# Designing a minibinder against a greasy helix with a charged rim on an HNH domain protein

How does a small helical protein hold on to a surface that is oily in the middle and polar at the edges? The target is an HNH domain-containing protein from an unclassified Paenibacillus; HNH domains are best known from enzymes that cut nucleic acids. The site centers on a target helix that shows Leu34, Ala38 and Ile41 to the binder, with Val37 and Lys42 alongside. Around it lie a loop with Phe32 and Pro33, a glycine turn (Gly45 and Gly46, then Leu47), and two arginines, Arg55 and Arg78. A binder has to cover the oily strip, satisfy the exposed backbone and answer the positive charges.

Target sequence: MQKKKKKEVSELKKGFLKHHKKNKTRSQRAEFPLSVVAELIKESGGLCQVCHVSRGTQTHHIMPRSRSGRGVKENGLRVCNYCHNMIHEKNSILNKYIDLQREKYGDNFWYDELDRIQYKEEA

Starting minibinder, 73 residues: SIEELVAKLSPEQWKRALRDAIRRMEAKGDEPPTDEEIALLAALGAHVASSDISQDVRQRAEDLLWRYVQSQQ

In the starting model, helix 4 of the binder does most of the work. Its Ala61, Leu65 and Val69 lie along the target helix, Glu62 and Asp63 pair with the target's Arg78 and Arg55, and Trp66 covers Gly46 and Arg55. The binder's Gly45, in helix 3, and a loop with Ser50 and Ser51 add hydrogen bonds near the target's Glu31, Phe32 and Leu34.

All structures and outcomes here are computed, not measured: each effect was called from a structure prediction model's own score for the interface. Each step is compared with the baseline, meaning the best design so far.

## 1. p.Ala61Ser with p.Gln70Asn

Both substitutions fell in helix 4. Ala61 rested on the target's Leu34, while Gln70 only grazed the target's Gly45. The pair underperformed the baseline in silico by a wide margin, so the baseline stayed as it was. The model no longer placed the binder with confidence, which leaves no new contacts to interpret. One possible reason is that serine's hydroxyl suits oily Leu34 less well than a plain methyl, but the pair cannot be separated here.

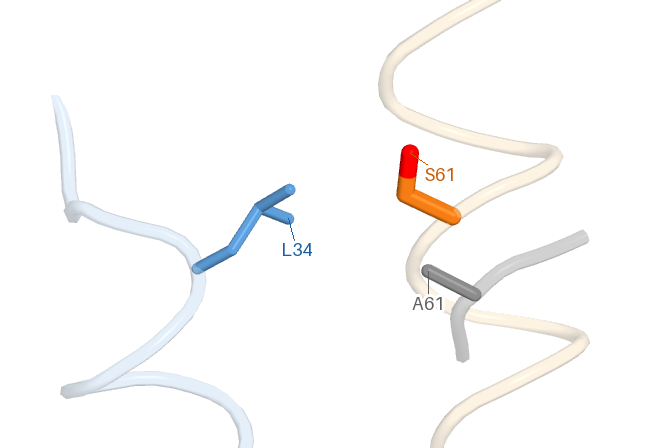
p.Ala61Ser beside the target's Leu34, with the old side chain in gray, the new one in orange and the target residue in blue. Only one of the repeated predictions is pictured each time, with dashes for its possible hydrogen bonds; the text goes by what most predictions agree on, which may be fewer bonds.

## 2. p.Leu65Phe

Leu65 sat in the middle of helix 4, against the target's Ala38 and Ile41. With phenylalanine there, predicted affinity increased plainly, and the design became the new baseline. Phe65 met Leu34 and Ala38, and the binder's Ile53 and Arg58 also gained contact with Leu34, although Glu62 gave up its contact with Ile41. This was a single substitution, so the gain belongs to it. The likely reason is that a larger, aromatic side chain covers more of the oily strip.

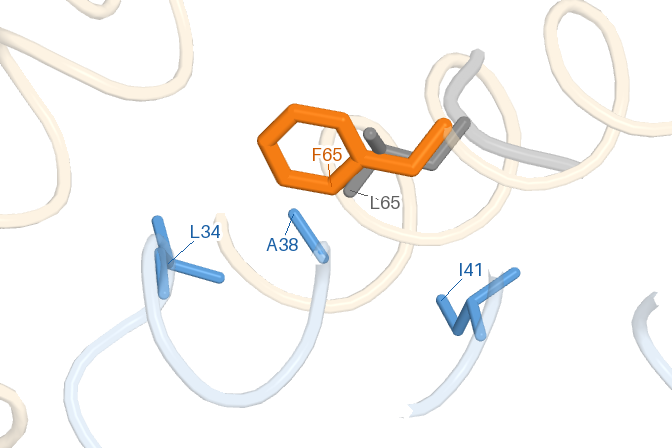
p.Leu65Phe with the target's Leu34, Ala38 and Ile41.

## 3. p.Gly45Ala with p.Gln70Arg

The binder's Gly45 shared a backbone-to-backbone hydrogen bond with the target's Leu34. Gln70 now reached the backbone of the target's Gly45 with a side-chain hydrogen bond. Together, the two substitutions were predicted to strengthen binding, a plain gain, and both were carried forward. Ala45 touched Leu34 and Ser35 through its new side chain, and Arg70 kept the hydrogen bond to Gly45. Contacts from the binder's Leu18 to Leu34 and from Ser50 to Glu31 disappeared. The added methyl probably helped on the oily side, though the step does not show how much each substitution contributed.

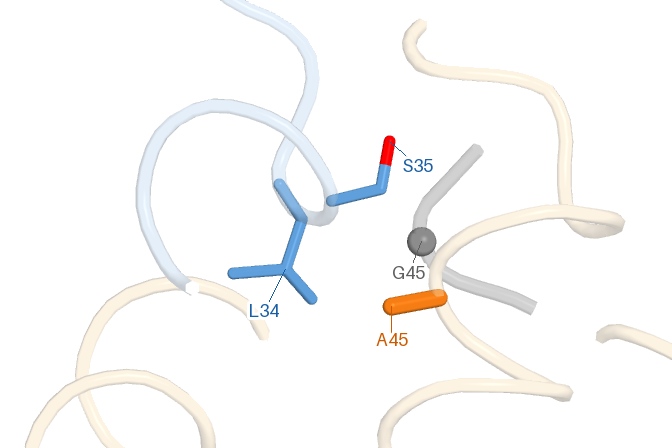
p.Gly45Ala with the target's Leu34 and Ser35.

## 4. p.Phe65Tyr with p.Gln73Met

Phe65 lay against the target's Leu34 and Ala38, and Gln73, near the end of the chain, brushed Gly45. The double variant was predicted to weaken binding severely, and the baseline did not change. Tyr65 kept Ala38 but lost Leu34, Met73 settled against Gly45, and the binder's Ala45 lost Ser35. Tyrosine's added hydroxyl may be poorly suited to such an oily spot; the contribution of Met73 remains unknown.

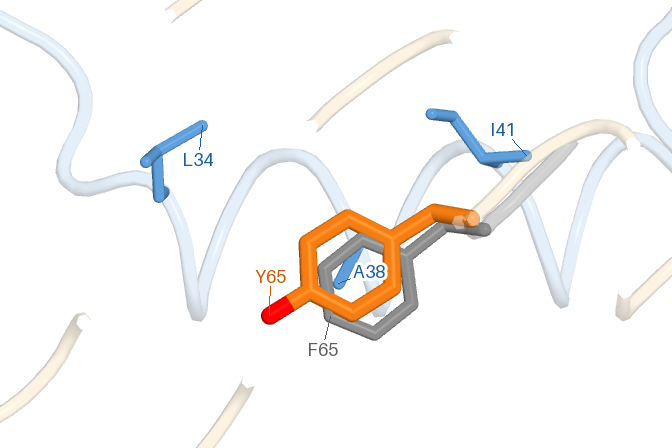
p.Phe65Tyr with the target's Leu34, Ala38 and Ile41.

## 5. p.Arg58Pro with p.Phe65Tyr

Arg58, in helix 4, had several roles: a salt bridge with the target's Glu31, a side-chain hydrogen bond to the backbone of Phe32, and contact with Leu34. Phe65 again covered Leu34 and Ala38. Predicted affinity decreased sharply, and neither substitution was kept. No trustworthy placement came back. Proline removes the arginine's charge and tends to disrupt helices, which would be reason enough for trouble, but Tyr65 was present too.

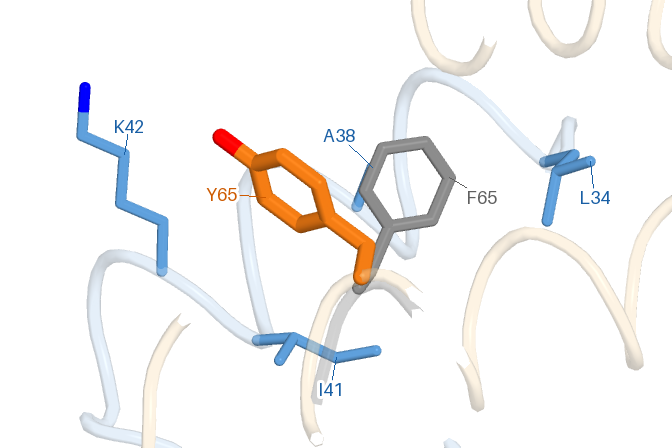
p.Phe65Tyr laid onto the earlier design's pose, with the target's Leu34, Ala38, Ile41 and Lys42.

## 6. p.Ala61Ser with p.Asp63Asn

Ala61 touched the target's Leu34, and Asp63 formed a salt bridge with Arg55. This version underperformed the baseline in silico, by a clear but not drastic margin, and was set aside. Ser61 still met Leu34, and Asn63 held Arg55 by a hydrogen bond, while the binder's Arg58 lost its contact with Leu34. A plausible cause is the missing negative charge opposite Arg55, since asparagine is neutral, but Ser61 may share the blame.

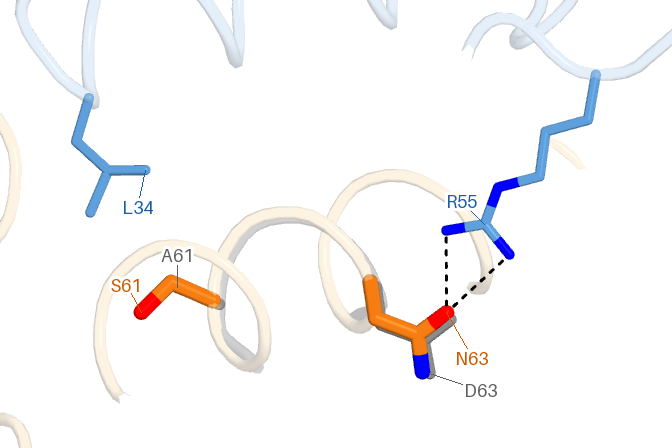
p.Ala61Ser and p.Asp63Asn with the target's Leu34 and Arg55.

## 7. p.Ile38Gln

Ile38 sits in helix 3 and made no lasting contact with the target. Glutamine there, as the only substitution, cost a great deal: predicted affinity decreased by a large amount, and the baseline held. The binder's placement became unreliable. Interface contacts cannot explain this. Perhaps the oily isoleucine supports the binder's own fold, where a polar side chain would fit less well.

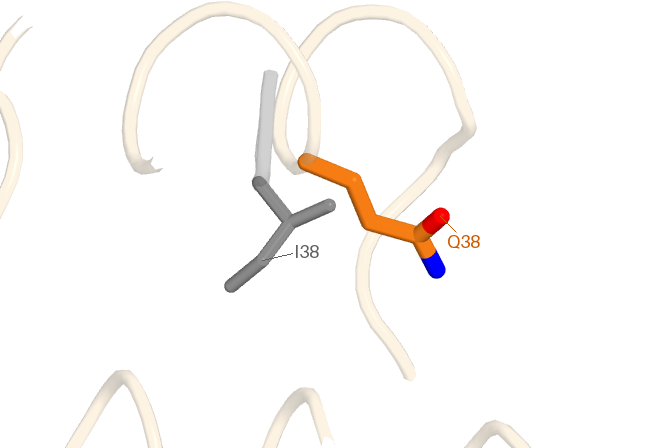
p.Ile38Gln laid onto the earlier design's pose, where no target residue is close enough to be drawn.

## 8. p.Glu62Arg with p.Arg70Asn

Glu62 lay against the target's Val37 and Ile41 and formed a salt bridge with Arg78. Arg70 held the backbone of Gly45 through its side chain. Swapping both was predicted to weaken binding by a large margin, so the baseline was retained. The new side chains had no dependable position. Arginine at 62 would put positive charge near the target's Arg78, a likely source of repulsion, though losing Arg70 could also have contributed.

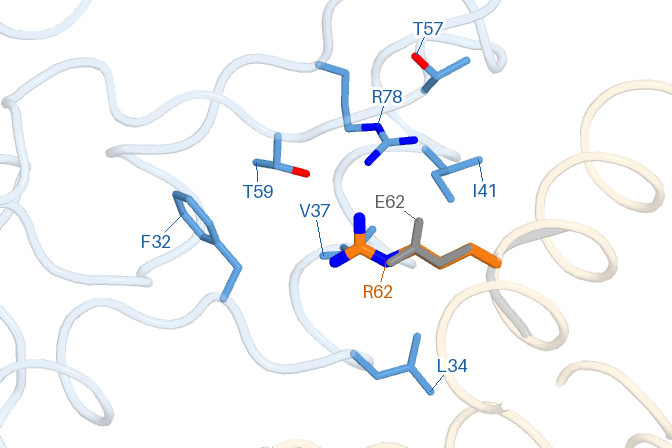
p.Glu62Arg laid onto the earlier design's pose, with the target's Phe32, Leu34, Val37, Ile41, Thr57, Thr59 and Arg78.

## 9. p.Phe65Tyr with p.Trp66Asp

These neighbors in helix 4 did different jobs. Phe65 covered the target's Leu34 and Ala38, while Trp66 lay over Gly46 and Arg55 and gave a side-chain hydrogen bond to Gly46's backbone. The double substitution fell far below the baseline in silico and went no further. The model gave no reliable pose. Aspartate is small and has no aromatic surface, so it probably cannot replace tryptophan's coverage, even with Arg55 nearby to attract its charge.

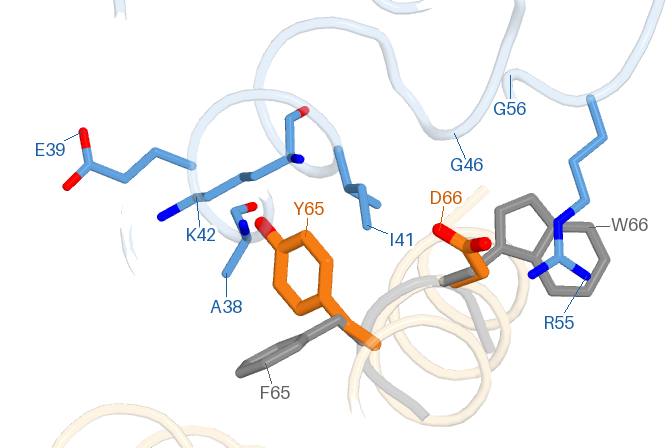
p.Phe65Tyr and p.Trp66Asp laid onto the earlier design's pose, with the target's Ala38, Glu39, Ile41, Lys42, Gly46, Arg55 and Gly56.

## 10. p.Ala61Met with p.Val69Pro

Ala61 touched the target's Leu34, and Val69, one of the last residues of helix 4, lay against Ile41, Lys42 and Gly45. A steep drop in predicted affinity followed, and the baseline stood. With the binding pose uncertain, no replacement contacts can be named. Proline's poor fit within helices is a reasonable suspect; the much longer methionine at 61 is another.

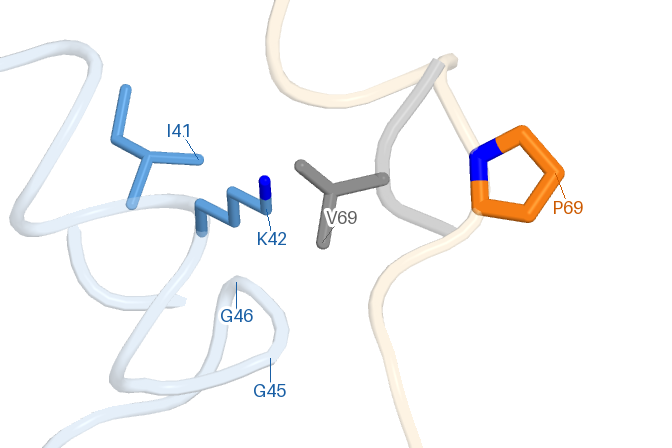
p.Val69Pro laid onto the earlier design's pose, with the target's Ile41, Lys42, Gly45 and Gly46.

## 11. p.Phe65Ile with p.Val69Leu

Both substitutions traded one oily side chain for another. Phe65 covered the target's Leu34 and Ala38; Val69 covered Ile41, Lys42 and Gly45. Even so, the pair was predicted to weaken binding greatly, and neither was adopted. Confidence in the pose was lost. Since both positions stayed hydrophobic, side-chain size and shape may matter here as much as oiliness, at one position or both.

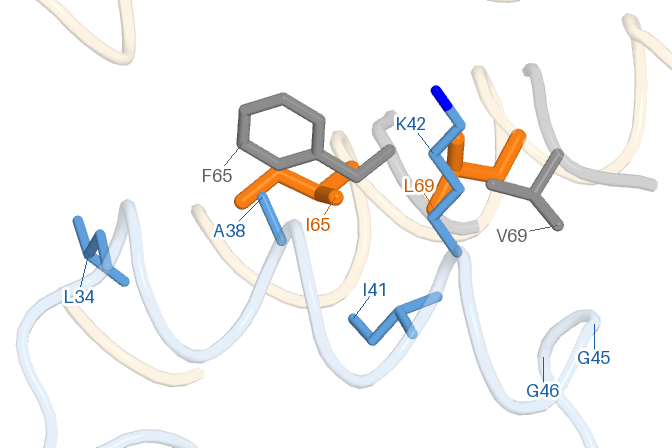
p.Phe65Ile and p.Val69Leu with the target's Leu34, Ala38, Ile41, Lys42, Gly45 and Gly46.

## 12. p.Trp14Ala with p.Val69Ala

Trp14, in helix 2, had no steady contact with the target, whereas Val69 touched Ile41, Lys42 and Gly45. This pair outperformed the baseline in silico by a plain margin, and both substitutions were carried forward. Ala69 kept Ile41 and Gly45 but let go of Lys42. Meanwhile Phe65 gained Ile41, and Arg70 gained Leu47. A smaller side chain at 69 may leave its neighbors more room, but Ala14 could have helped in a way the contacts do not show.

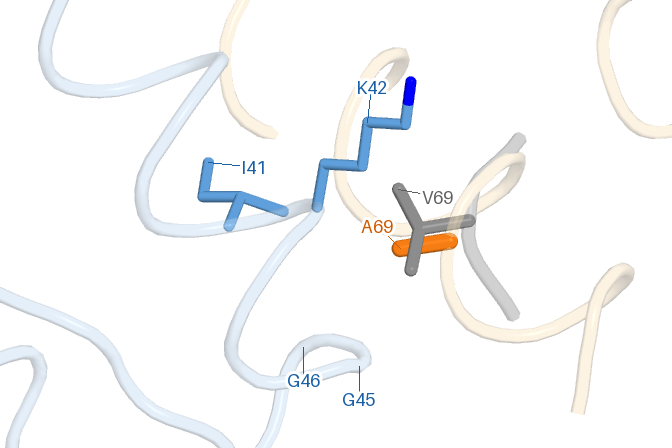
p.Val69Ala with the target's Ile41, Lys42, Gly45 and Gly46.

## 13. p.Gln59Glu

Gln59, in helix 4, came only marginally close to the target's Arg55. Exchanging it for glutamate left predicted affinity essentially unchanged, and the baseline was kept. Glu59 formed no steady contact with the target. Its negative charge could in principle attract Arg55, but without a lasting contact it probably had little to add.

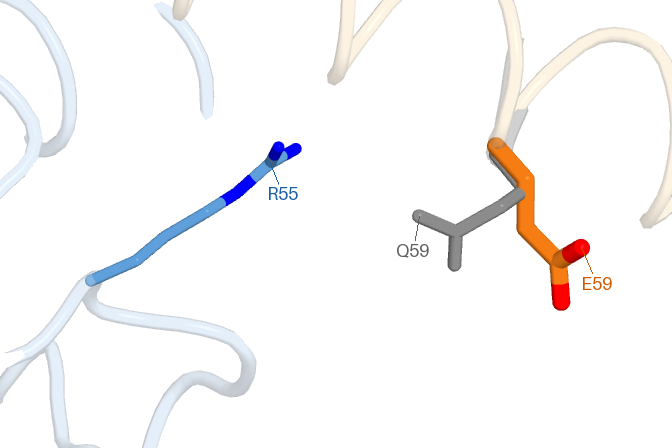
p.Gln59Glu with the target's Arg55.

## 14. p.Ala46Gly

Ala46, in helix 3, had a faint contact with the target's Ser35. Glycine performed on par with the baseline in silico, so nothing was carried forward. Gly46 had the same faint contact. The methyl group that was removed seems to have contributed little at this edge.

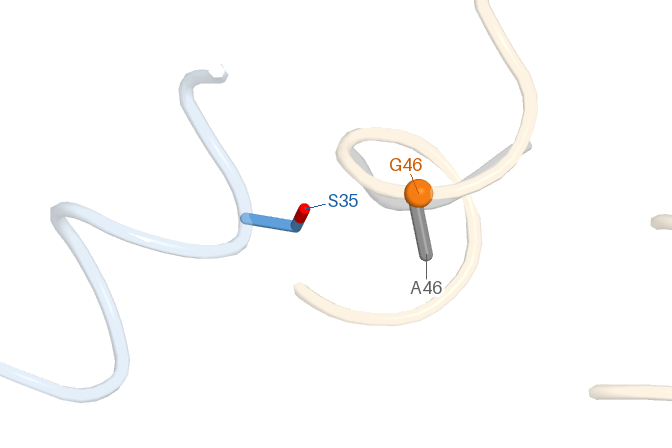
p.Ala46Gly with the target's Ser35.

## 15. p.Ala46Gln

The same alanine, with its slight touch on the target's Ser35, was now replaced by a longer, polar side chain. Predicted affinity was again about level, and the baseline remained. Gln46 did form a hydrogen bond to Ser35 and lay against it. A likely reason for the lack of gain is that polar groups at an exposed edge can bond to water instead, so the new bond may be worth little.

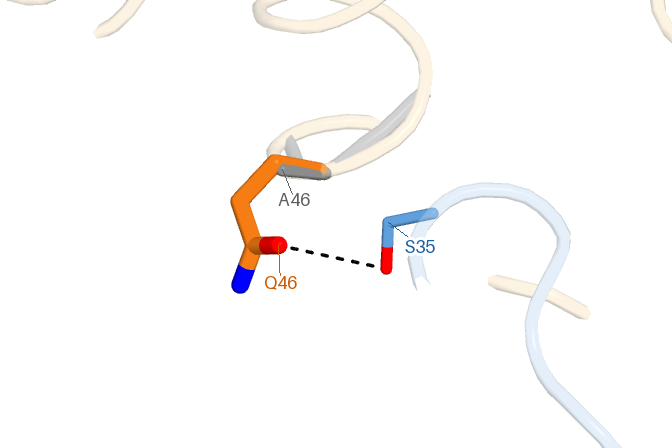
p.Ala46Gln in its new pose with the old binder laid onto it, with the target's Ser35.

## 16. p.Arg58Glu with p.Phe65Thr

Arg58 gave a side-chain hydrogen bond to the backbone of the target's Phe32 and touched Leu34. Phe65 by now covered Leu34, Ala38 and Ile41. Replacing both was predicted to weaken binding drastically, and the baseline was unaffected. No confident arrangement emerged. Threonine is smaller and more polar than phenylalanine, so it probably leaves the oily strip exposed, while Glu58 reverses a charge near the target's Glu31.

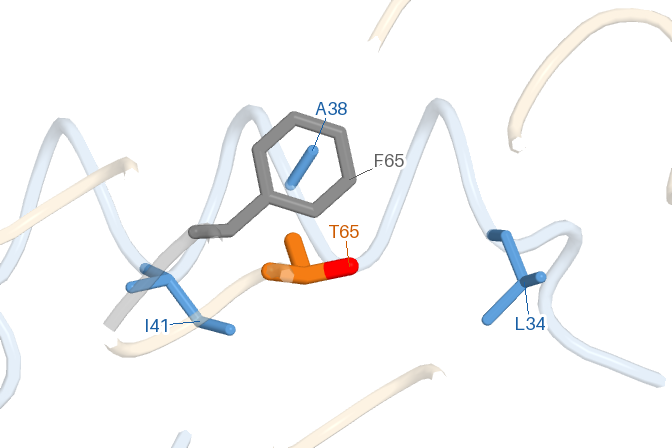
p.Phe65Thr with the target's Leu34, Ala38 and Ile41.

## 17. p.Phe65Leu with p.Ala69Met

Phe65 touched the target's Leu34, Ala38 and Ile41, and Ala69 touched Ile41 and Gly45. The combination lagged far behind the baseline in silico and was dropped. Its pose could not be trusted. Leucine offers less surface than phenylalanine, and methionine is much bulkier than alanine; either change, or both, could upset the fit along the target helix.

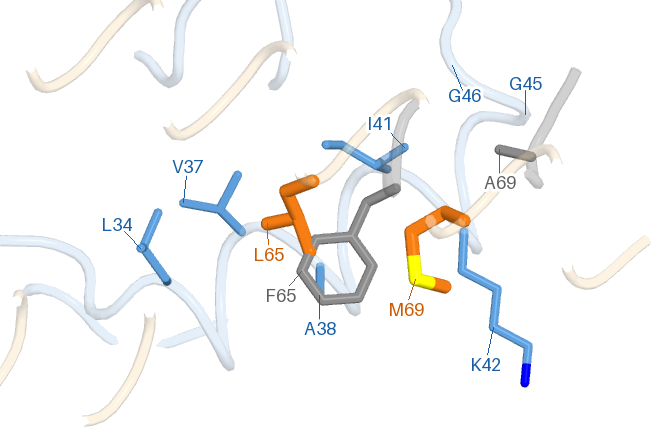
p.Phe65Leu and p.Ala69Met with the target's Leu34, Val37, Ala38, Ile41, Lys42, Gly45 and Gly46.

## 18. p.His47Arg with p.Phe65Val

His47, in helix 3, had no steady contact with the target, while Phe65 still covered Leu34, Ala38 and Ile41. Predicted affinity decreased heavily, and the baseline was left in place. Again the model could not settle the binder. Valine's smaller, non-aromatic side chain likely covers too little of the strip, though any effect of Arg47 is hidden by the pairing.

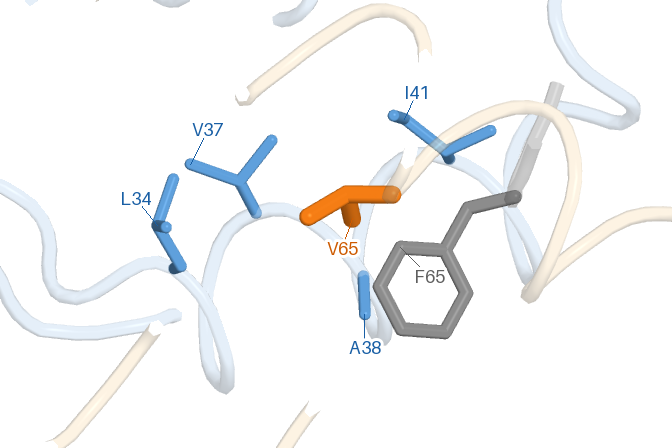
p.Phe65Val with the target's Leu34, Val37, Ala38 and Ile41.

## The best design and what this target wants

The best design was the baseline set in step 12. It differs from the start by p.Trp14Ala, p.Gly45Ala, p.Leu65Phe, p.Val69Ala and p.Gln70Arg, and its predicted affinity is far higher than the start's.

Best design: SIEELVAKLSPEQAKRALRDAIRRMEAKGDEPPTDEEIALLAALAAHVASSDISQDVRQRAEDLFWRYARSQQ

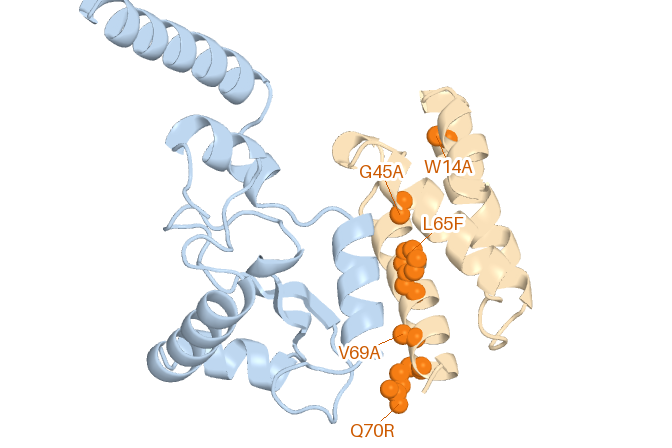
The whole final complex, with the target in pale blue, the binder in pale orange and the side chains that differ from the start as orange spheres.

The predictions favor an oily, closely fitted helix 4 with polar contacts around it. Position 65 carries the center and favors phenylalanine, which spans the target's Leu34, Ala38 and Ile41. Its advantage over leucine was shown by a lone substitution. Tyrosine, isoleucine, threonine, leucine and valine all appeared later in designs that fell far behind, but always with a partner, so their individual costs are unknown.

Small side chains look favorable beside it. Alanine at 61 meets Leu34, and alanine at 69 meets Ile41 and Gly45; larger residues or proline at 69 came only in losing pairs. Alanine at 45 touches Leu34 and Ser35, but its gain arrived together with Arg70.

Around the rim, the predictions favor keeping Trp66 over the target's Gly46 and Arg55, Asp63 opposite Arg55, and Arg58 and Arg70 on the backbones of Phe32 and Gly45. Glu62 lies against Val37 and Ile41, near the positive Arg78, so a positive charge there looks risky. Positions 46 and 59 tolerated the changes tried and offer little predicted leverage. Ile38 deserves caution: it touches nothing on the target, yet replacing it with glutamine alone was predicted to be very costly.